A leucine closes the target chain, and its greasy side chain sits at one edge of the site, with an aspartate nearby and a partly hydrophobic helix alongside. The target is a barrier-to-autointegration factor-like protein from Eupercaria, or possibly one domain of it, and the binder is a nanobody. Every structure and binding outcome here is a computer prediction rather than a measurement.

Target sequence: MWTMTKKHRDFVSEPMGHKSVRDLPGIGDVLGRKLGSQGFNKASDLLAKFLQLTQDHERFIEWLKVNVGANAHKAKLCTQCLQDWCDNNL

Starting nanobody, numbered sequentially along the chain: QVQLVETGGGLVQPGGSLRLSCTASGFAFSKYFMNWVRQAPGKGLEWLSGIFHNGADAYYADSVKGRFTISRDNAKNTLYLQMNSLQPDDTAVYFCAKRDRRRRRGSGPMRLDIWGQGTQVTVSS

Predicted complex (target, then binder):
Amino acid sequence: MWTMTKKHRDFVSEPMGHKSVRDLPGIGDVLGRKLGSQGFNKASDLLAKFLQLTQDHERFIEWLKVNVGANAHKAKLCTQCLQDWCDNNL
Amino acid sequence: QVQLVETGGGLVQPGGSLRLSCTASGFAFSKYFMNWVRQAPGKGLEWLSGIFHNGADAYYADSVKGRFTISRDNAKNTLYLQMNSLQPDDTAVYFCAKRDRRRRRGSGPMRLDIWGQGTQVTVSS
């Protein structure tokens, strides 16, 4: 059960555009740098990965934990935000 | 009644190019995020690409990024996939798809509706 933050509301209320991965809840400087080193600089790059994983929350959370070292809480925040954006825009 | 008709497949040599088309009817095509998926023999469906309703934002699976380009023409209710640098591993039946709106939002993995018979792409020498 996740409380919606201002960061979350701002992200889901707008077109994704050229937003950084760091604009997603749960993604700060440390995780953002790790994502960037793997070619995931824009939020749209993470969205493509989420879509490739069929919007499967468990698979995407595990990918974030294994590939970027996100803890479970931060991974869930990011995943839920991407899901809400998809629900509004796809 | 929803219809999606895929065309443009064929036999091509490695390194070749093909352009697939998907003509839509029976729904408000211009309001939908549209997708290309493929199914190789004996495999499950693989999501390849999706494009936002306005045609401006497009997304790609890692396996096709840089080689495939999705586009759409809302006036013609048609979705396109330009495929370059084709390799044998790209051999599959290709389908266009839209999201299954009969499911509740956020209720598990995305399920894409396959409405057409697809178009066969075969890459071999």

The nanobody's framework covers the helix. Its Trp47, Tyr59 and Ala61 lie over target Leu47, Ala48, Leu51 and Gln52, while its Asp62 and Lys65 pair with target Lys49 and Asp45. Phe33 in CDR1 and Phe52 in CDR2 meet the target's terminal Leu90, and CDR3 reaches both the target's Thr54 loop and its Asp87.

The first step, M110R in CDR3, is flagged as a possible no-op for affinity. Binder Met110 rests against target Thr54 and Gln55 and shares a backbone hydrogen bond with Thr54, whereas arginine holds no lasting contact. Those contacts seem dispensable, and the starting sequence remains the working design.

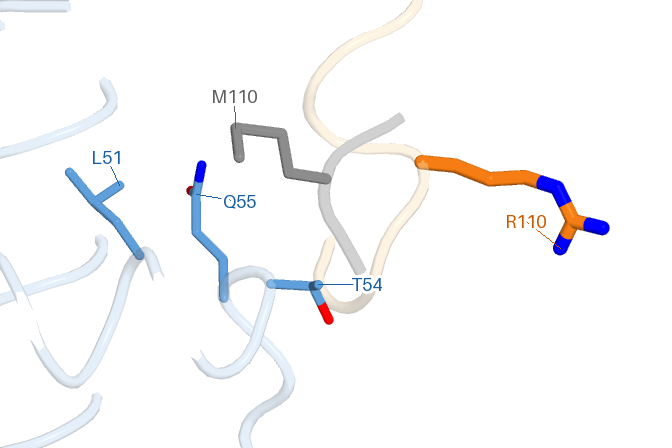
M110R near target Leu51, Thr54 and Gln55, with the old side chain gray, the new one orange and target residues blue. These views use one predicted model apiece and draw its polar contacts as dashes; the text counts only contacts that most of the models share.

With the working design as the baseline, R104K and P109F together raise predicted affinity greatly. Binder residue 104 stays off the target, while 109 trades proline's contact with target Asp56 for a phenyl ring against Thr54. Elsewhere in CDR3, Arg101 gains a hydrogen bond to the target's Leu90 backbone and Met110 lets go. The loop appears to reseat, though neither replacement can take sole credit. Both are carried forward.

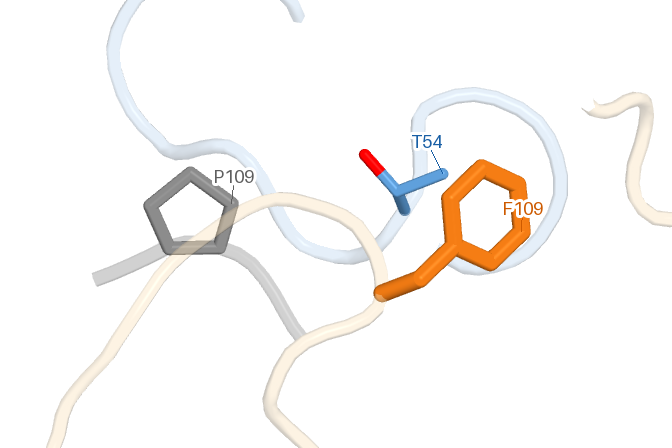
P109F beside target Thr54, with the old binder laid onto the new pose.

Here R101I with R105Y lowers predicted binding sharply. These binder arginines supply the bond to target Leu90 and a salt bridge to target Asp87, and without them the nanobody cannot be placed reliably. Losing positive charge near an acidic chain end may matter, but the two effects cannot be separated.

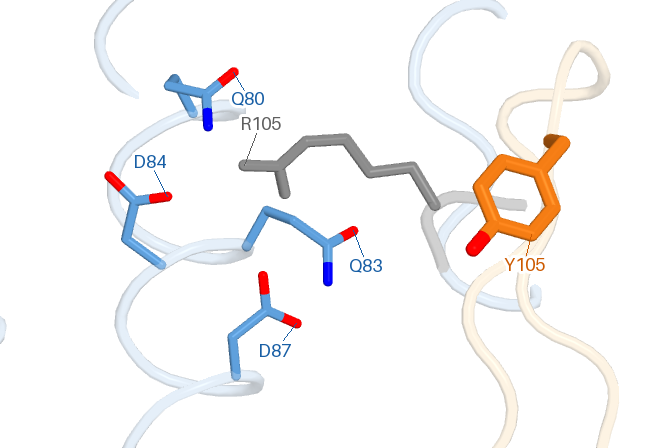
R105Y near target Gln83, Asp84 and Asp87, with the variant laid onto the earlier design's pose.

With R101W alone in place, modelled binding falls steeply. The arginine that bonds to the target's Leu90 backbone gives way to a bulky indole, and no trustworthy pose remains to show what goes amiss.

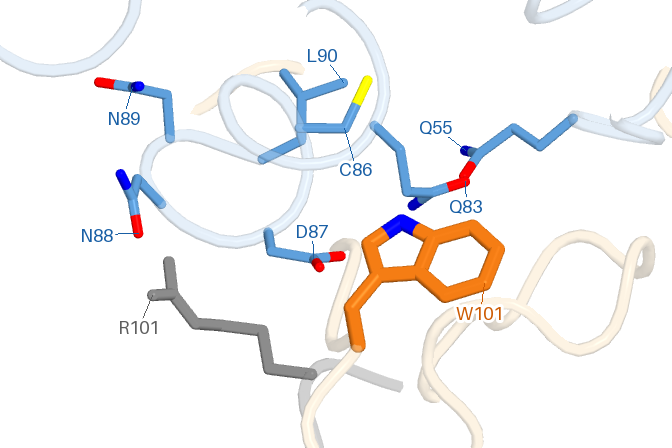
R101W with target Gln55, Asp87, Asn89 and Leu90.

R99K, at the base of CDR3, is flagged as a possible affinity loss. Arginine only grazes target Cys86, Asp87 and Leu90, and lysine grazes Leu90 alone, while binder Arg105 loses its salt bridge to Asp87. Since the charge is conserved, reach or hydrogen-bonding geometry probably makes the difference.

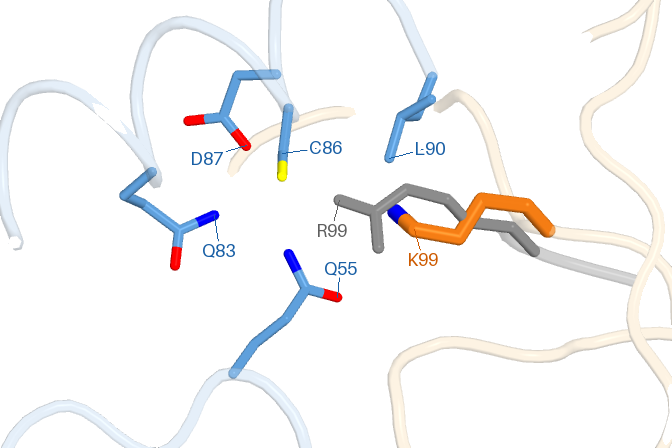
R99K among target Gln55, Cys86, Asp87 and Leu90.

Against the working design, M110E raises predicted affinity and is kept. Neither side chain holds the target in this background, so the effect looks indirect. Binder Lys104 now lies against target Asp87 and bonds to its backbone, while binder Arg105 leaves Asp87 and binder Tyr59 leaves target Ser44. The contacts do not say why this exchange pays.

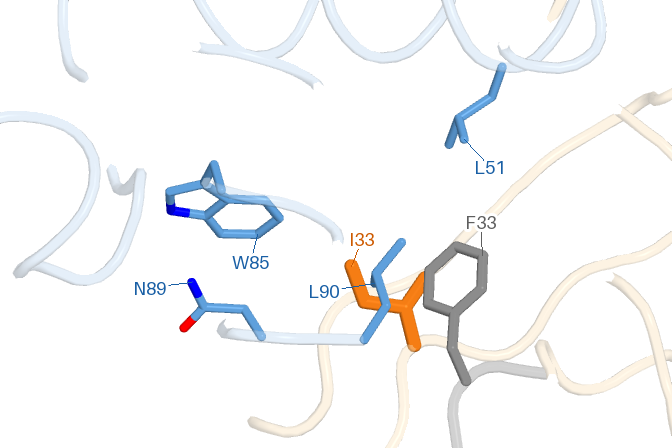
M110E, with no target residue close enough to draw.

Here F33M with G108S lowers computed binding a great deal. Methionine keeps the phenylalanine's contact with target Leu90. Serine keeps glycine's backbone bond to target Thr54, adds packing there, and makes further hydrogen bonds to Thr54 and Gln55. Binder Lys65 and Arg111 also pick up target Asp45 and Gln55, but binder Arg99 loses a salt bridge it now has with target Asp87, and Lys104 loses its bond there. Those losses, or the missing aromatic ring, may outweigh all the gains.

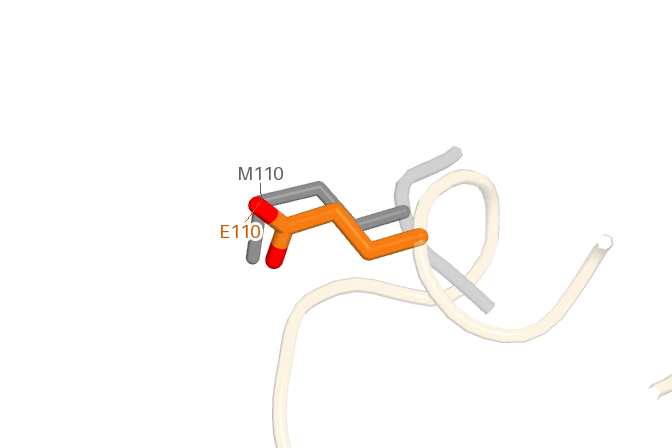
M110E, with no target residue close enough to draw.



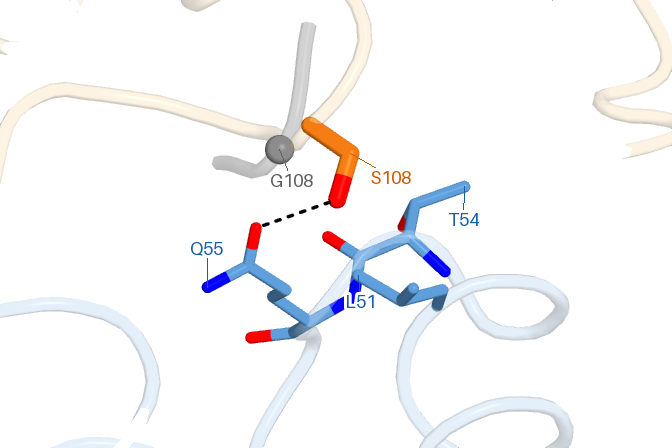
G108S beside target Leu51, Thr54 and Gln55.

With R99Q in place, predicted binding falls. In the working design, binder Arg99 hydrogen-bonds to target Gln55, pairs with Asp87 and leans on Leu90. The shorter, neutral glutamine retains only the Leu90 contact, and binder Arg111 settling against Gln55 apparently does not make up the difference.

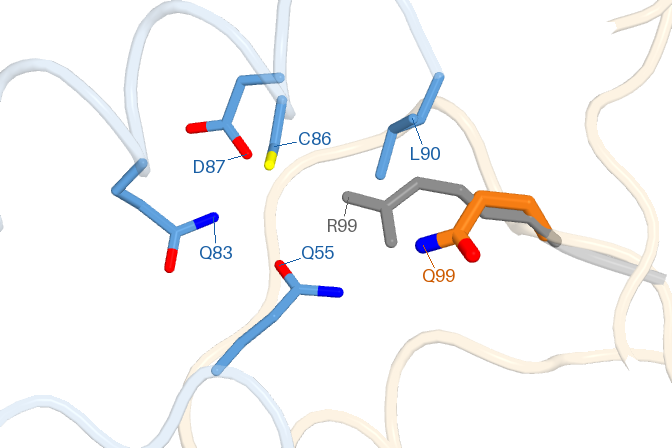
R99Q among target Gln55, Asp87 and Leu90.

R101L is flagged as a possible large loss of affinity. Arginine by now only brushes target Leu90, as does leucine. The visible change is at binder Arg99, which loses its hydrogen bond to target Gln55, so position 101 may act through the shape of the loop.

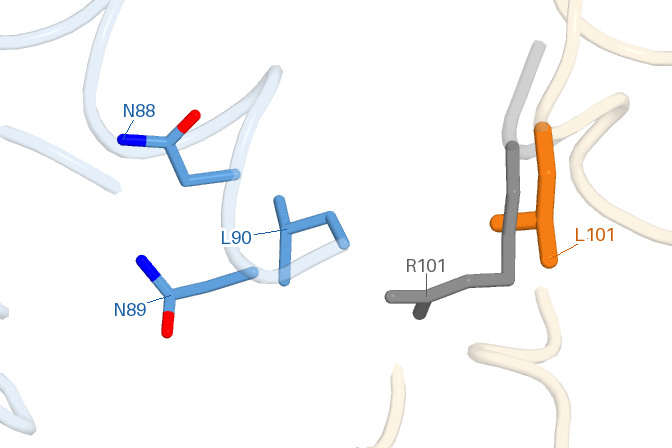
R101L near target Asn88, Asn89 and Leu90.

Relative to the working design, R101S with F109H lowers expected affinity severely. The pair removes the arginine skimming target Leu90 and puts a smaller, more polar ring where binder Phe109 meets target Thr54. The variant has no dependable pose, and the blame cannot be divided.

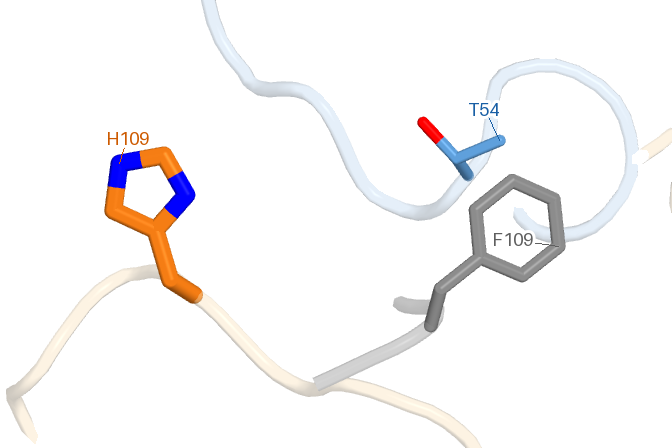
F109H beside target Thr54, with the variant laid onto the earlier design's pose.

Here K104G with G108E lowers modelled binding by a wide margin. Glutamate preserves the backbone bond to target Thr54 and adds packing, but glycine at 104 gives up lysine's hold on target Asp87, and binder Arg99 loses its salt bridge there. A more negative CDR3 plausibly suits that aspartate poorly, though either replacement could be responsible.

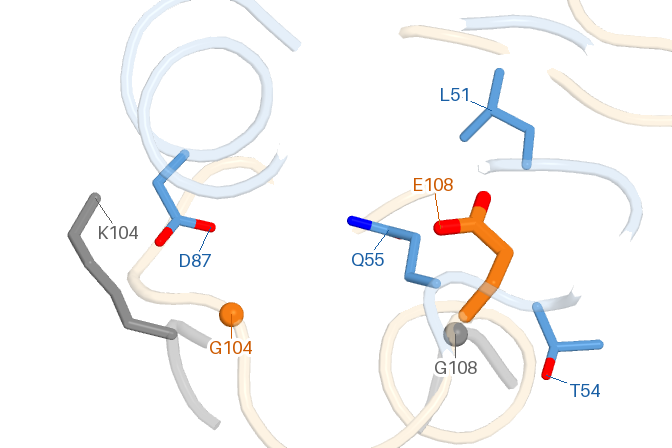
G108E and K104G with target Leu51, Thr54, Gln55 and Asp87.

With R101P in place, predicted binding stays about level, and the working design keeps its arginine. Both residues merely graze target Leu90. Proline has no charge and donates no hydrogen bond, so neither seems essential at 101 in this background. Perhaps it supports a loop shape that leucine and tryptophan do not.

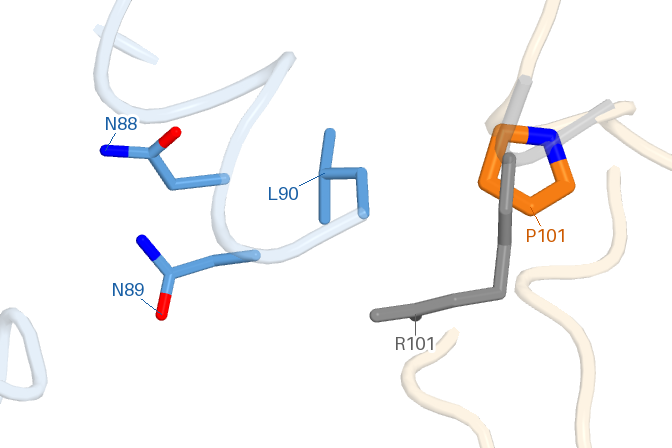
R101P near target Asn88, Asn89 and Leu90.

R99Y is flagged as a possible no-op for affinity and is not adopted. Tyrosine forfeits the salt bridge to target Asp87, but keeps the Gln55 hydrogen bond and Leu90 contact and also lies against Gln55. Binder Arg101 and Arg111 gain packing on target Leu90 and Gln55, while binder Lys104 leaves Asp87. Since neither lysine nor glutamine makes the Gln55 bond, reaching that residue may matter more than charge.

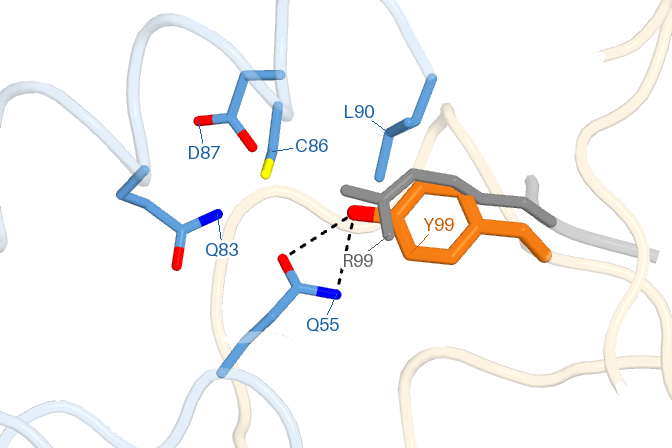
R99Y among target Gln55, Asp87 and Leu90.

Taking the working design as the baseline, F33Y with K104H lowers predicted affinity. Tyrosine still meets target Leu90, but histidine does not reproduce lysine's contacts with target Asp87, and binder Tyr59 slips off target Ala48. The loss at Asp87 is a reasonable suspect, although the added hydroxyl is not cleared.

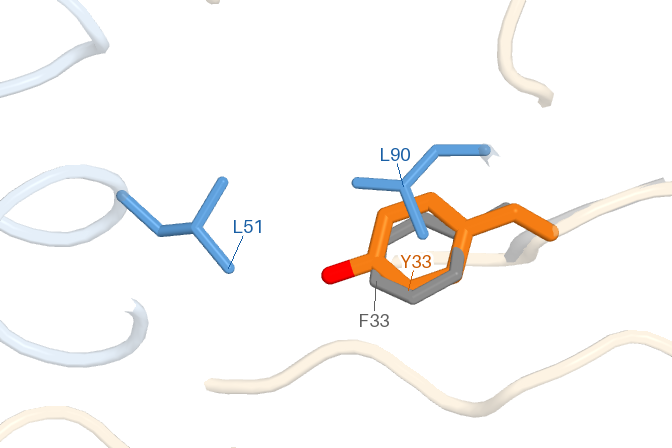
F33Y beside target Leu51 and Leu90.

Here G108L raises predicted binding and is carried forward. Leucine keeps glycine's backbone bond to target Thr54 and adds a side chain that nestles against target Leu51, Thr54 and Gln55. Burying that surface seems to outweigh the loss of binder Arg99's salt bridge to target Asp87.

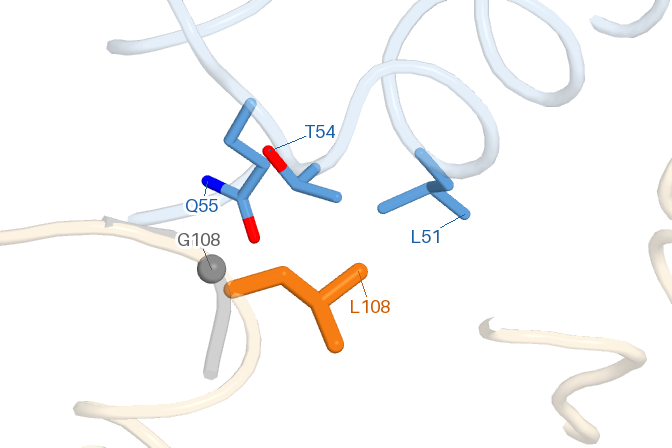
G108L beside target Leu51, Thr54 and Gln55.

The best design overall carries R104K, G108L, P109F and M110E. It is predicted to bind far better than the start, with a confidently modelled interface in which binder Arg111 supplies the salt bridge to target Asp87.

Final sequence: QVQLVETGGGLVQPGGSLRLSCTASGFAFSKYFMNWVRQAPGKGLEWLSGIFHNGADAYYADSVKGRFTISRDNAKNTLYLQMNSLQPDDTAVYFCAKRDRRRKRGSLFERLDIWGQGTQVTVSS

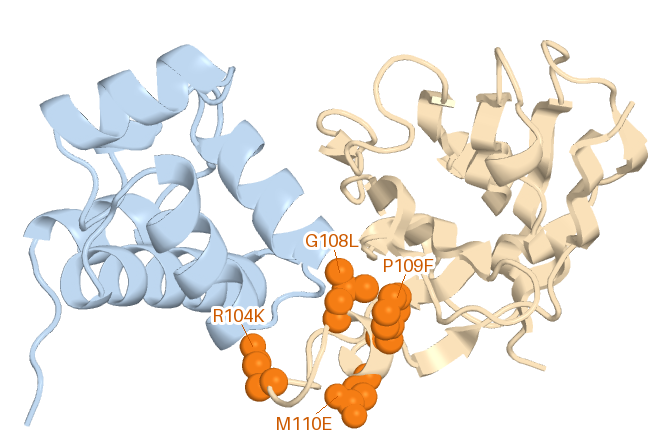
The whole final complex, with the target pale blue, the binder pale orange and side chains that differ from the start as orange spheres.

The predictions favor a binder that covers the target's Leu51 helix and terminal Leu90 with aromatic side chains, here Trp47, Tyr59, Phe33 and Phe52, and meets target Lys49 with an acid, Asp62. Of these, only Phe33 is varied, and never alone. At the target's Thr54 loop they favor a backbone hydrogen bond backed by hydrophobic packing, from binder Leu108 and, less certainly, Phe109. Binder position 99 does best with a long side chain that bonds to target Gln55, either arginine or tyrosine. Lysine at 104 appears to suit target Asp87, and glutamate at 110 helps without steady contact.

The predictions argue against lysine or glutamine at binder position 99 and leucine or tryptophan at 101. Replacing binder Phe33 or Lys104, or putting a polar residue at 108, also looks risky, although that evidence comes only from paired replacements.